# Nanobody variants against a Spongiibacteraceae chromosome segregation ATPase

The starting design is a nanobody (VHH) that sits against a helical surface of a chromosome segregation ATPase from Spongiibacteraceae. All structures and binding outcomes here are computed, not measured.

Target sequence, possibly a single domain: MMSTKQNFNDMIEKLREQRDDINVKIHLANMEVRDEWQELEQKWGQLVDKTKHLNKEVEPTVESVHAAISLLGEEIKEGYCKVKRAL

Starting design: DVQLVESGGGLVQPGGSLRLSCAASGFTFSRSVMGWFRQAPGKEREFIGAIGGNGGASWYAYSEKGRFTISRDNSKNTLYLQMNSLRPEDTAVYYCAALDYRTYGSGSYNYWGQGTLVTVSS

Backbone model:
């Protein structure tokens, strides 16, 4: 659906802005926060990859893909908020 | 080596309840999205729902009608599916699945258990 794909793209752009903001300051963070950041960067890569697969593939299980993208996005959003507070 | 092992399946009467477990090993369980699926004989695999790595958010398939609850215990590396008000049409093999951030692929989930059979019959 047009609105679902647009909503995922909007979420990714908002998260990318937060990611860019954190990248400016992450070198100032202690080791614990930088370790969390590395995990968030891997989750970010997977979110982008899963969204590309949704756009390119015949959809064998649309709801499970949407669920994975939504849950991963929420985890990244919460993680970015946590890292920002520790900076 | 990633392993997912479902347990808790069996024979239950209609209206009954059953709790399935999925024991996980070989990956960082607390950071993985986990899902439940089922497959009845002669039918395609059906998505039931998923739960985020910290366990704070769950997503249930639209066709699910509130009889099932997904939870996880990250201290035990275990995923749960609580099934209530069971009906004969819930008879299926139930699978847990894991999303591994290190792996790409054509589906949303990278690793699967071998399944546990649930039979709902009077």
């Amino acid at each position: 659906m047009m609105s679902t794909k647009q909503n995922f793209n909007d979420m990714i752009e908002k998260l990318r802005e937060q990611r860019d903001d954190i990248n400016v300051k992450i070198h100032l963070a202690n080791m614990e926060v930088r370790d969390e950041w590395q995990e968030l960067e891997q989750k970010w890569g997977q979110l982008v990859d899963k969204t590309k697969h949704l756009n390119k593939e015949v959809e064998p299980t649309v709801e499970s893909v949407h669920a994975a993208i939504s849950l991963l996005g929420e985890e990244i959003k919460e993680g970015y908020c946590k890292v920002k507070r520790a900076l | 080596d990633v392993q997912l092992v479902e347990s808790g399946g069996g024979l239950v009467q209609p209206g009954g309840s059953l709790r399935l477990s999925c024991a996980a090993s070989g990956f960082t369980f607390s950071r993985s999205v986990m899902g439940w699926f089922r497959q009845a004989p002669g039918k395609e695999r059906e998505f039931i729902g998923a739960i985020g790595g910290n366990g704070g958010a769950s997503w249930y398939a639209y066709s699910e009608k509130g009889r099932f609850t997904i939870s996880r215990d990250n201290s035990k590396n275990t995923l749960y599916l609580q099934m209530n008000s069971l009906r004969p049409e819930d008879t299926a093999v139930y699978y847990c699945a894991a999303l591994d951030y290190r792996t790409y692929g054509s589906g949303s989930y990278n690793y699967w258990g071998q399944g546990t059979l649930v039979t709902v019959s009077s």

Residues are numbered sequentially along each chain, not by an antibody scheme. In the binder's framework, F37 rests on target S64, F47 covers target E63, S64 and A67, and the Y62 backbone hydrogen-bonds to target E63. In CDR1, R31 forms a salt bridge with target E39, and V33 lies against target L71. In CDR2, W59 spans target A67, S70 and L71, and the G53 backbone bonds to target E75. CDR3 reaches target Q42, Q46, K50, S64 and V65.

Each round applies its swaps to the current lead, the best design so far, and is judged against it.

## Round 1: Y104R/S108Y

The modelled interface improves, and this variant becomes the current lead. In CDR3, Y104 only grazes target D49, whereas arginine forms a salt bridge with it. S108 meets just target V65, but tyrosine extends across target K50, V65 and I69 and hydrogen-bonds to the K50 backbone. Elsewhere, binder Y109 gains target A68 and binder W59 loses target L71. The charge pair, the broader packing or both could account for the gain.

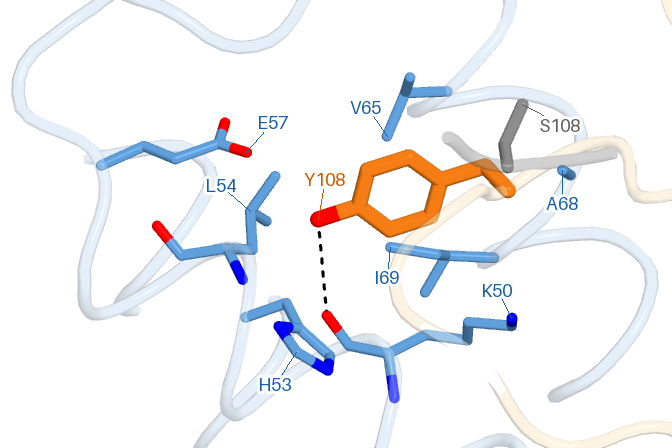
S108Y, with the old side chain in gray, the new one in orange, and target residues including K50, V65 and I69 in blue. Throughout, dashed lines are the polar contacts of just the one model drawn; the text goes by what most predictions agree on, which may be fewer bonds.

## Round 2: R104Y/G105A/Y108S

The predicted effect is negative. These swaps undo round 1 and add a methyl group at CDR3 position 105, at the edge of target D49 and K50. No reliable pose emerges, so the new contacts are unknown, though giving up the salt bridge and the tyrosine packing is a plausible cause.

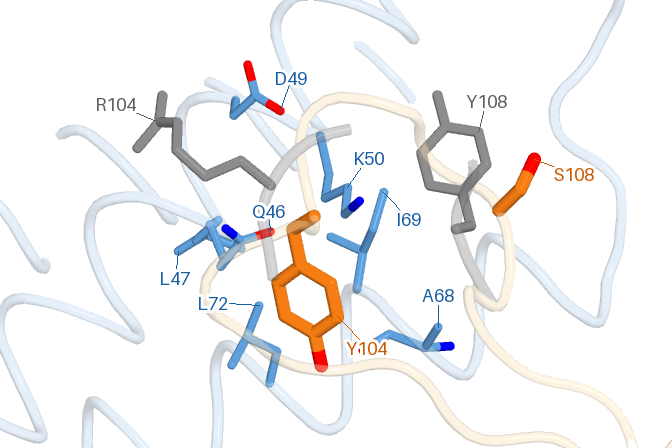
Y108S and R104Y laid onto the lead's pose, near target D49, K50 and I69.

## Round 3: G53A/Y108F

The modelled interface deteriorates. Alanine at CDR2 position 53 keeps the backbone bond to target E75. Binder F108 still covers target K50, V65 and I69 and adds A68, but it has no hydroxyl to bond to the K50 backbone. The cost may lie there or in replacing a flexible glycine.

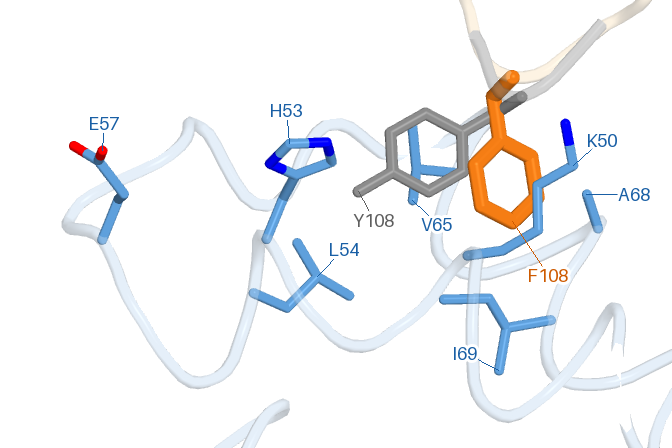
Y108F among target K50, V65, A68 and I69.

## Round 4: G53W/Y101L/N110V

This set has a negative predicted effect, and the variant cannot be placed with confidence. In the current lead, binder G53 and Y101 both hydrogen-bond to target E75, Y101 also leans on target K43 and L72, and binder N110 skims target K50. Tryptophan may crowd CDR2, and leucine cannot supply the tyrosine's hydroxyl in CDR3.

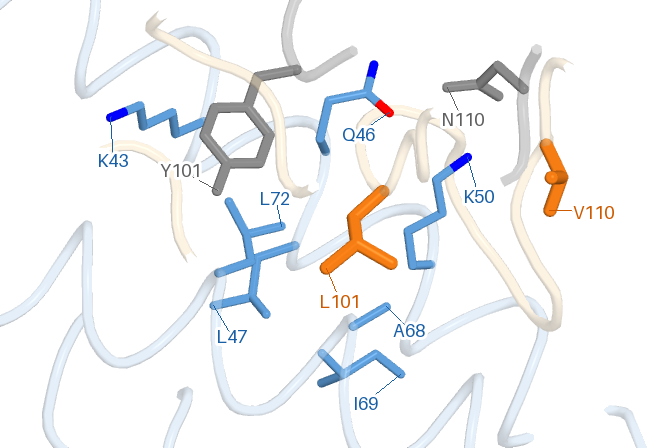
Y101L and N110V laid onto the lead's pose, near target K43, K50 and L72.

## Round 5: S58V/L99I

Here the modelled interface deteriorates. Before and after, CDR2 position 58 only brushes target L71, as CDR3 position 99 does target K50 and A68. Binder W59 even regains target L71, so the contacts do not explain the result.

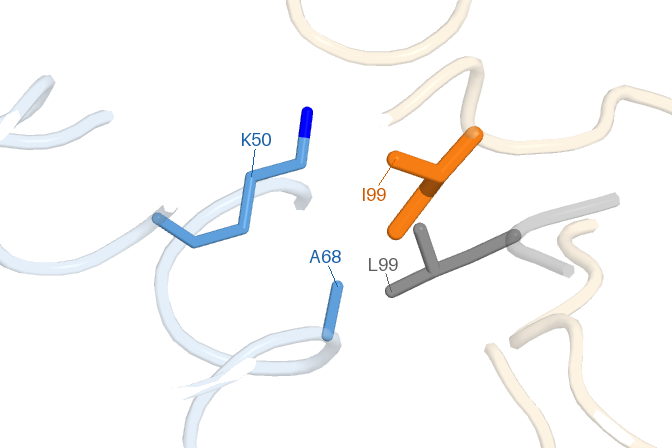
L99I beside target K50 and A68.

## Round 6: G52K/Y108H/N110R

The predicted effect is strongly negative, with no dependable pose. Binder G52 lies close to target L71 and E75, where lysine may not fit. Histidine offers a smaller, more polar ring to target V65 and I69, and binder R110 could put a positive charge beside target K50. Any of these may contribute.

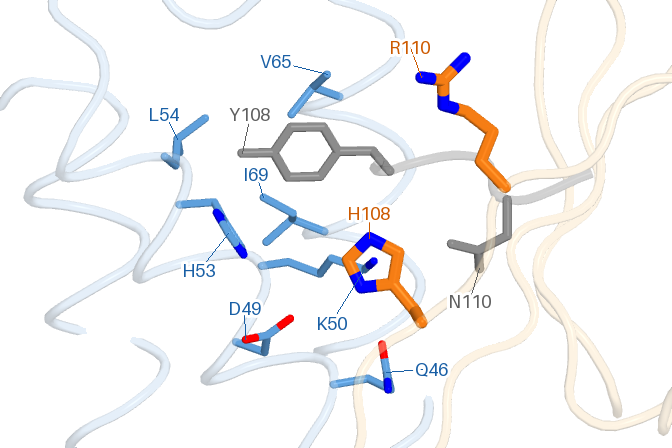
Y108H and N110R laid onto the lead's pose, near target K50, V65 and I69.

## Round 7: Y101W/R102K

The modelled interface holds about level, and the current lead stays. Binder W101 keeps target L72, trading the tyrosine's contacts with target K43 and E75 for packing against Q46 and K50. Binder R102 hardly reaches target Q42, and lysine finds no lasting partner. Position 101 appears to accept another aromatic ring.

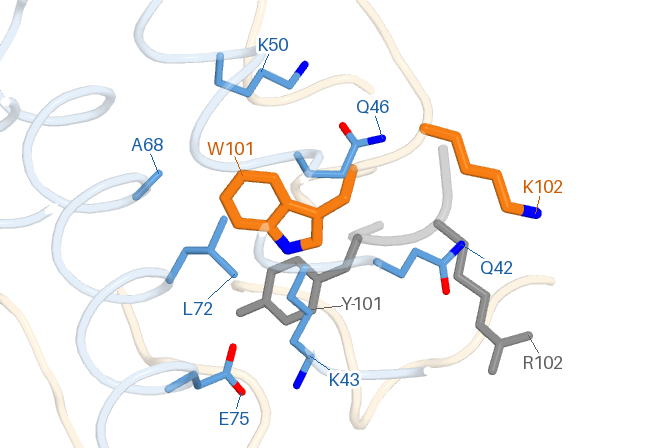
Y101W and R102K with target Q42, Q46, K50 and L72.

## Round 8: N54H

The predicted effect is neutral, and the swap is not kept. In CDR2, N54 hydrogen-bonds to target E78, while histidine makes no consistent contact. That bond seems to be worth little, as is common when water competes for polar groups.

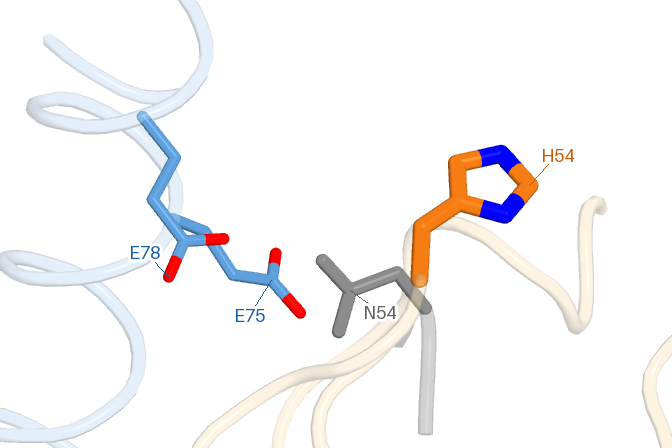
N54H near target E75 and E78.

## Round 9: A50F/I51V

The modelled interface deteriorates sharply. Both CDR2 residues make only glancing contact in the current lead, A50 with target A67 and L71 and I51 with target L71. The variant has no convincing placement. A phenyl ring may be too large for the alanine's space, although the shorter valine could also disturb the loop's base.

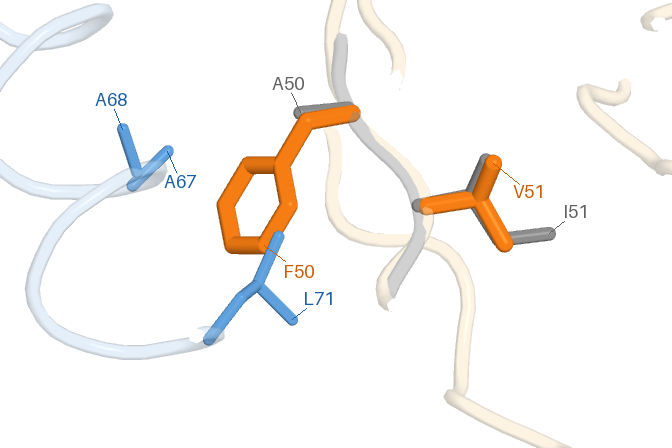
A50F and I51V laid onto the lead's pose, beside target A67, A68 and L71.

## Round 10: V33W/Y101W

A large negative effect is predicted, and the binding pose becomes uncertain. Since W101 is tolerated in round 7, suspicion falls on CDR1 position 33. Valine there already rests against target L71, so a much bulkier tryptophan could force the surfaces apart.

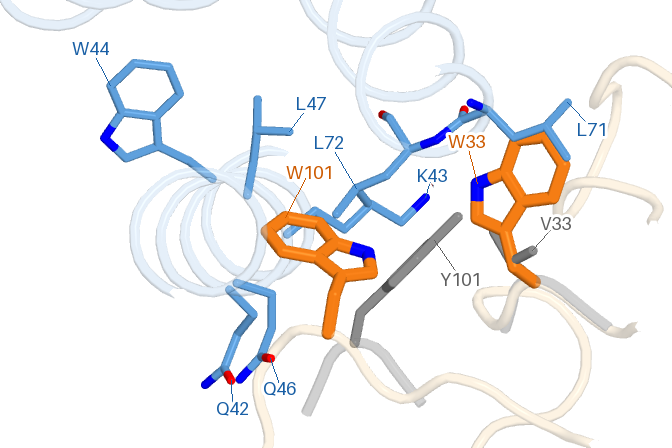
Y101W and V33W laid onto the lead's pose, near target K43, L71 and L72.

## Round 11: L99Y/Y101D/G105N

With these CDR3 swaps the modelled interface deteriorates greatly, leaving no trustworthy contacts to read. Aspartate removes the ring that lies on target K43 and L72 and may be repelled by target E75. The other swaps enlarge residues that only skirt target K50, so crowding is also possible.

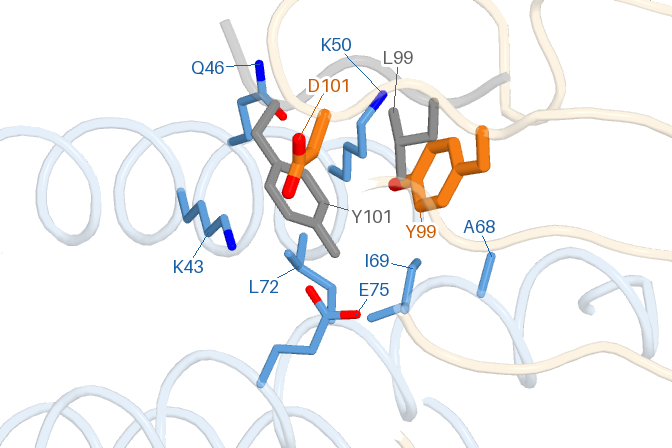
Y101D and L99Y with target K43, K50, A68, L72 and E75.

## Round 12: G55S

The predicted effect is positive, and S55 joins the current lead. Glycine at this CDR2 position has no stable target contact. Serine fits against target E74 and E75 and hydrogen-bonds to E75 through both backbone and side chain. Binder A57 also gains target E74, and binder Y108 gains target A68. As the only swap, G55S earns the credit, probably because a small hydrogen-bond donor suits this acidic patch.

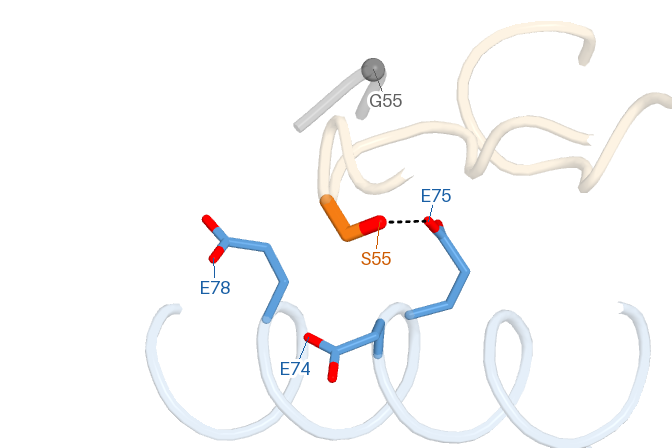
G55S near target E74, E75 and E78, with the old binder laid onto the new pose.

## Round 13: Y108K

The modelled interface deteriorates severely, and no clear pose remains. In the current lead, binder Y108 covers target K50, V65, A68 and I69, though it no longer shows the backbone bond. Lysine removes the ring and brings a positive charge to a largely nonpolar patch beside another lysine, a likely mismatch in both shape and charge.

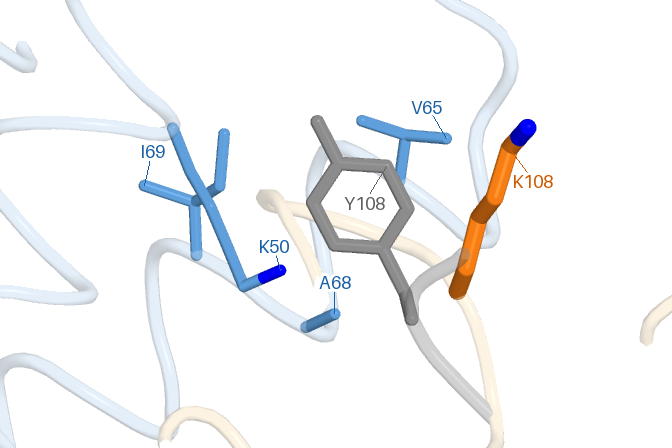
Y108K laid onto the lead's pose, among target K50, V65, A68 and I69.

## Round 14: G52D/T103P

The predicted effect is heavily negative, and the variant's placement is unresolved. Aspartate at binder position 52 would add bulk and negative charge near target E75. Binder T103 only grazes target Q46, but proline could distort CDR3. Both charges at 52 now appear in poor variants, which suggests limited room, though neither is tested alone.

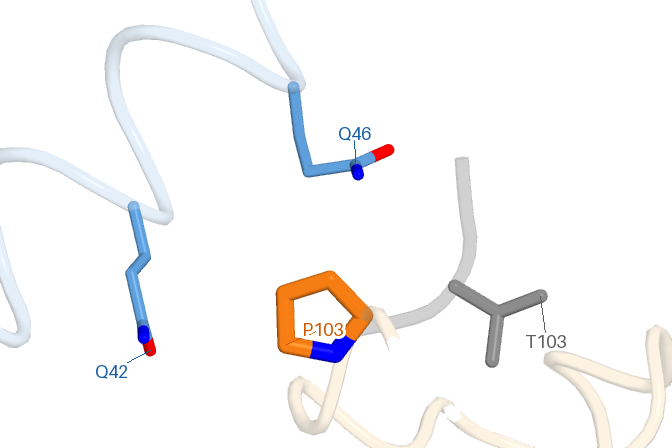
T103P laid onto the lead's pose, near target Q42 and Q46.

## Round 15: Y101F/R102E

The predicted effect is roughly nil, so the current lead stands. Binder Y101 now engages target E39, K43 and Q46, whereas phenylalanine settles on target L72. Position 102 stays at the fringe of target Q46 despite its reversed charge. The salt bridge from binder R104 to target D49 disappears with no evident net cost.

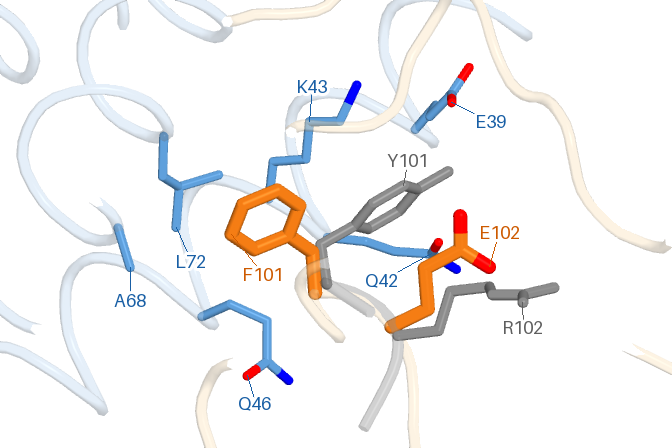
Y101F and R102E with target E39, K43, Q46 and L72.

## Round 16: V33S/T103S/G107S

The modelled interface improves, and all three serines enter the current lead. Binder S33 gives up valine's packing on target L71 and only brushes L71 and E75. In CDR3, the faint contact of position 103 shifts from target Q46 to K50, and position 107 loses its own with K50. Binder W59 gains target L71 and binder L99 gains target A68, while the R104 salt bridge is lost. The serines may let their neighbours settle closer, but no single swap can be credited.

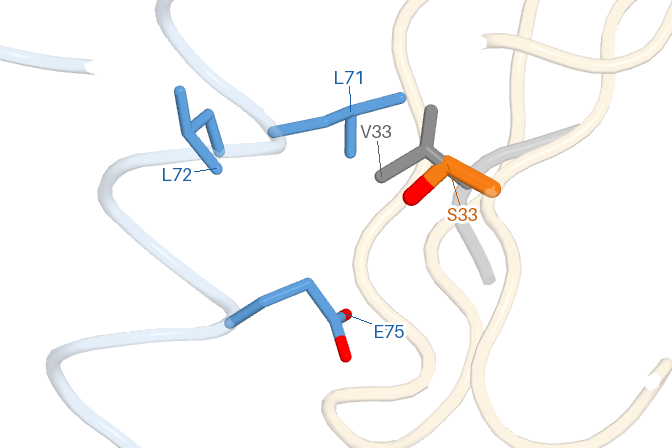
V33S beside target L71, L72 and E75.

## Round 17: N54H/S103D/Y108Q

The modelled interface deteriorates markedly. Binder position 54 keeps its backbone bond to target E75. Binder D103, D100 and Y101 gain backbone bonds to target Q46, and R31 gains packing on target E39. However, binder Q108 loses target I69 while keeping K50, V65 and A68, and binder Y109 loses its packing and hydrogen bond at target S64. These losses seem to outweigh the added bonds.

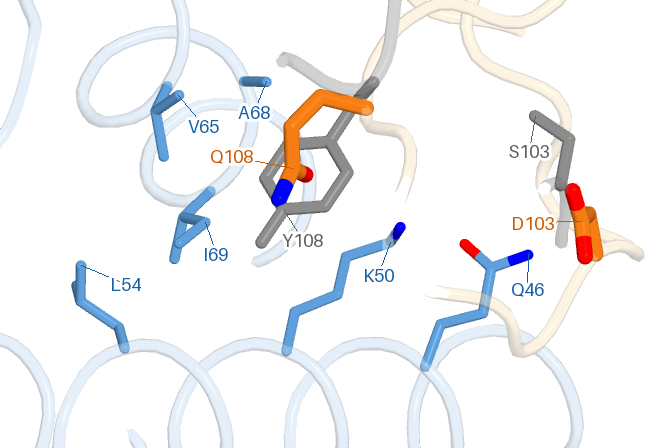
Y108Q and S103D with target Q46, K50, V65, A68 and I69.

## The final design: V33S/G55S/T103S/Y104R/G107S/S108Y

The round 16 variant ranks highest in the series, carrying the swaps of rounds 1, 12 and 16. It is predicted to be far better than the start, and its interface is modelled with moderate confidence.

Final sequence: DVQLVESGGGLVQPGGSLRLSCAASGFTFSRSSMGWFRQAPGKEREFIGAIGGNSGASWYAYSEKGRFTISRDNSKNTLYLQMNSLRPEDTAVYYCAALDYRSRGSSYYNYWGQGTLVTVSS

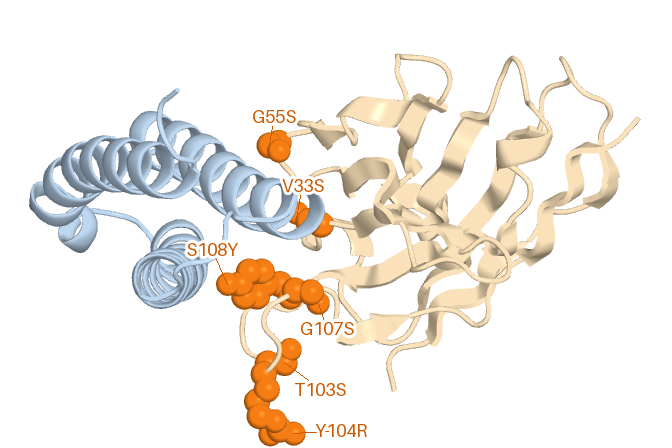
The final complex, with the target in pale blue, the binder in pale orange and the side chains that differ from the start as orange spheres.

## What this target wants from a binder

The predictions favor aromatic cover along the target helix from E63 to L72, supplied by binder F37, F47, W59, Y101, Y108 and Y109. The evidence is clearest at 108, where tyrosine spans target K50, V65, A68 and I69. Lysine alone is very damaging there, and variants carrying serine, phenylalanine, histidine or glutamine alongside other swaps all rank lower. Position 101 is more forgiving, with tryptophan and phenylalanine variants about level with tyrosine.

At the target's acidic patches, the models favor suitable polar partners: a small donor at binder 55 for target E74 and E75, supported by the CDR2 backbone. Binder R31, never varied, pairs with target E36 and E39. Other polar links, such as binder R104 to target D49 or binder N54 to target E78, appear dispensable.

The predictions also favor small residues at binder 33, 50 and 52, facing target L71. Bulk at those positions, charge at 52, aspartate at 101 and proline at 103 are best avoided, although each of these warnings rests on combined swaps.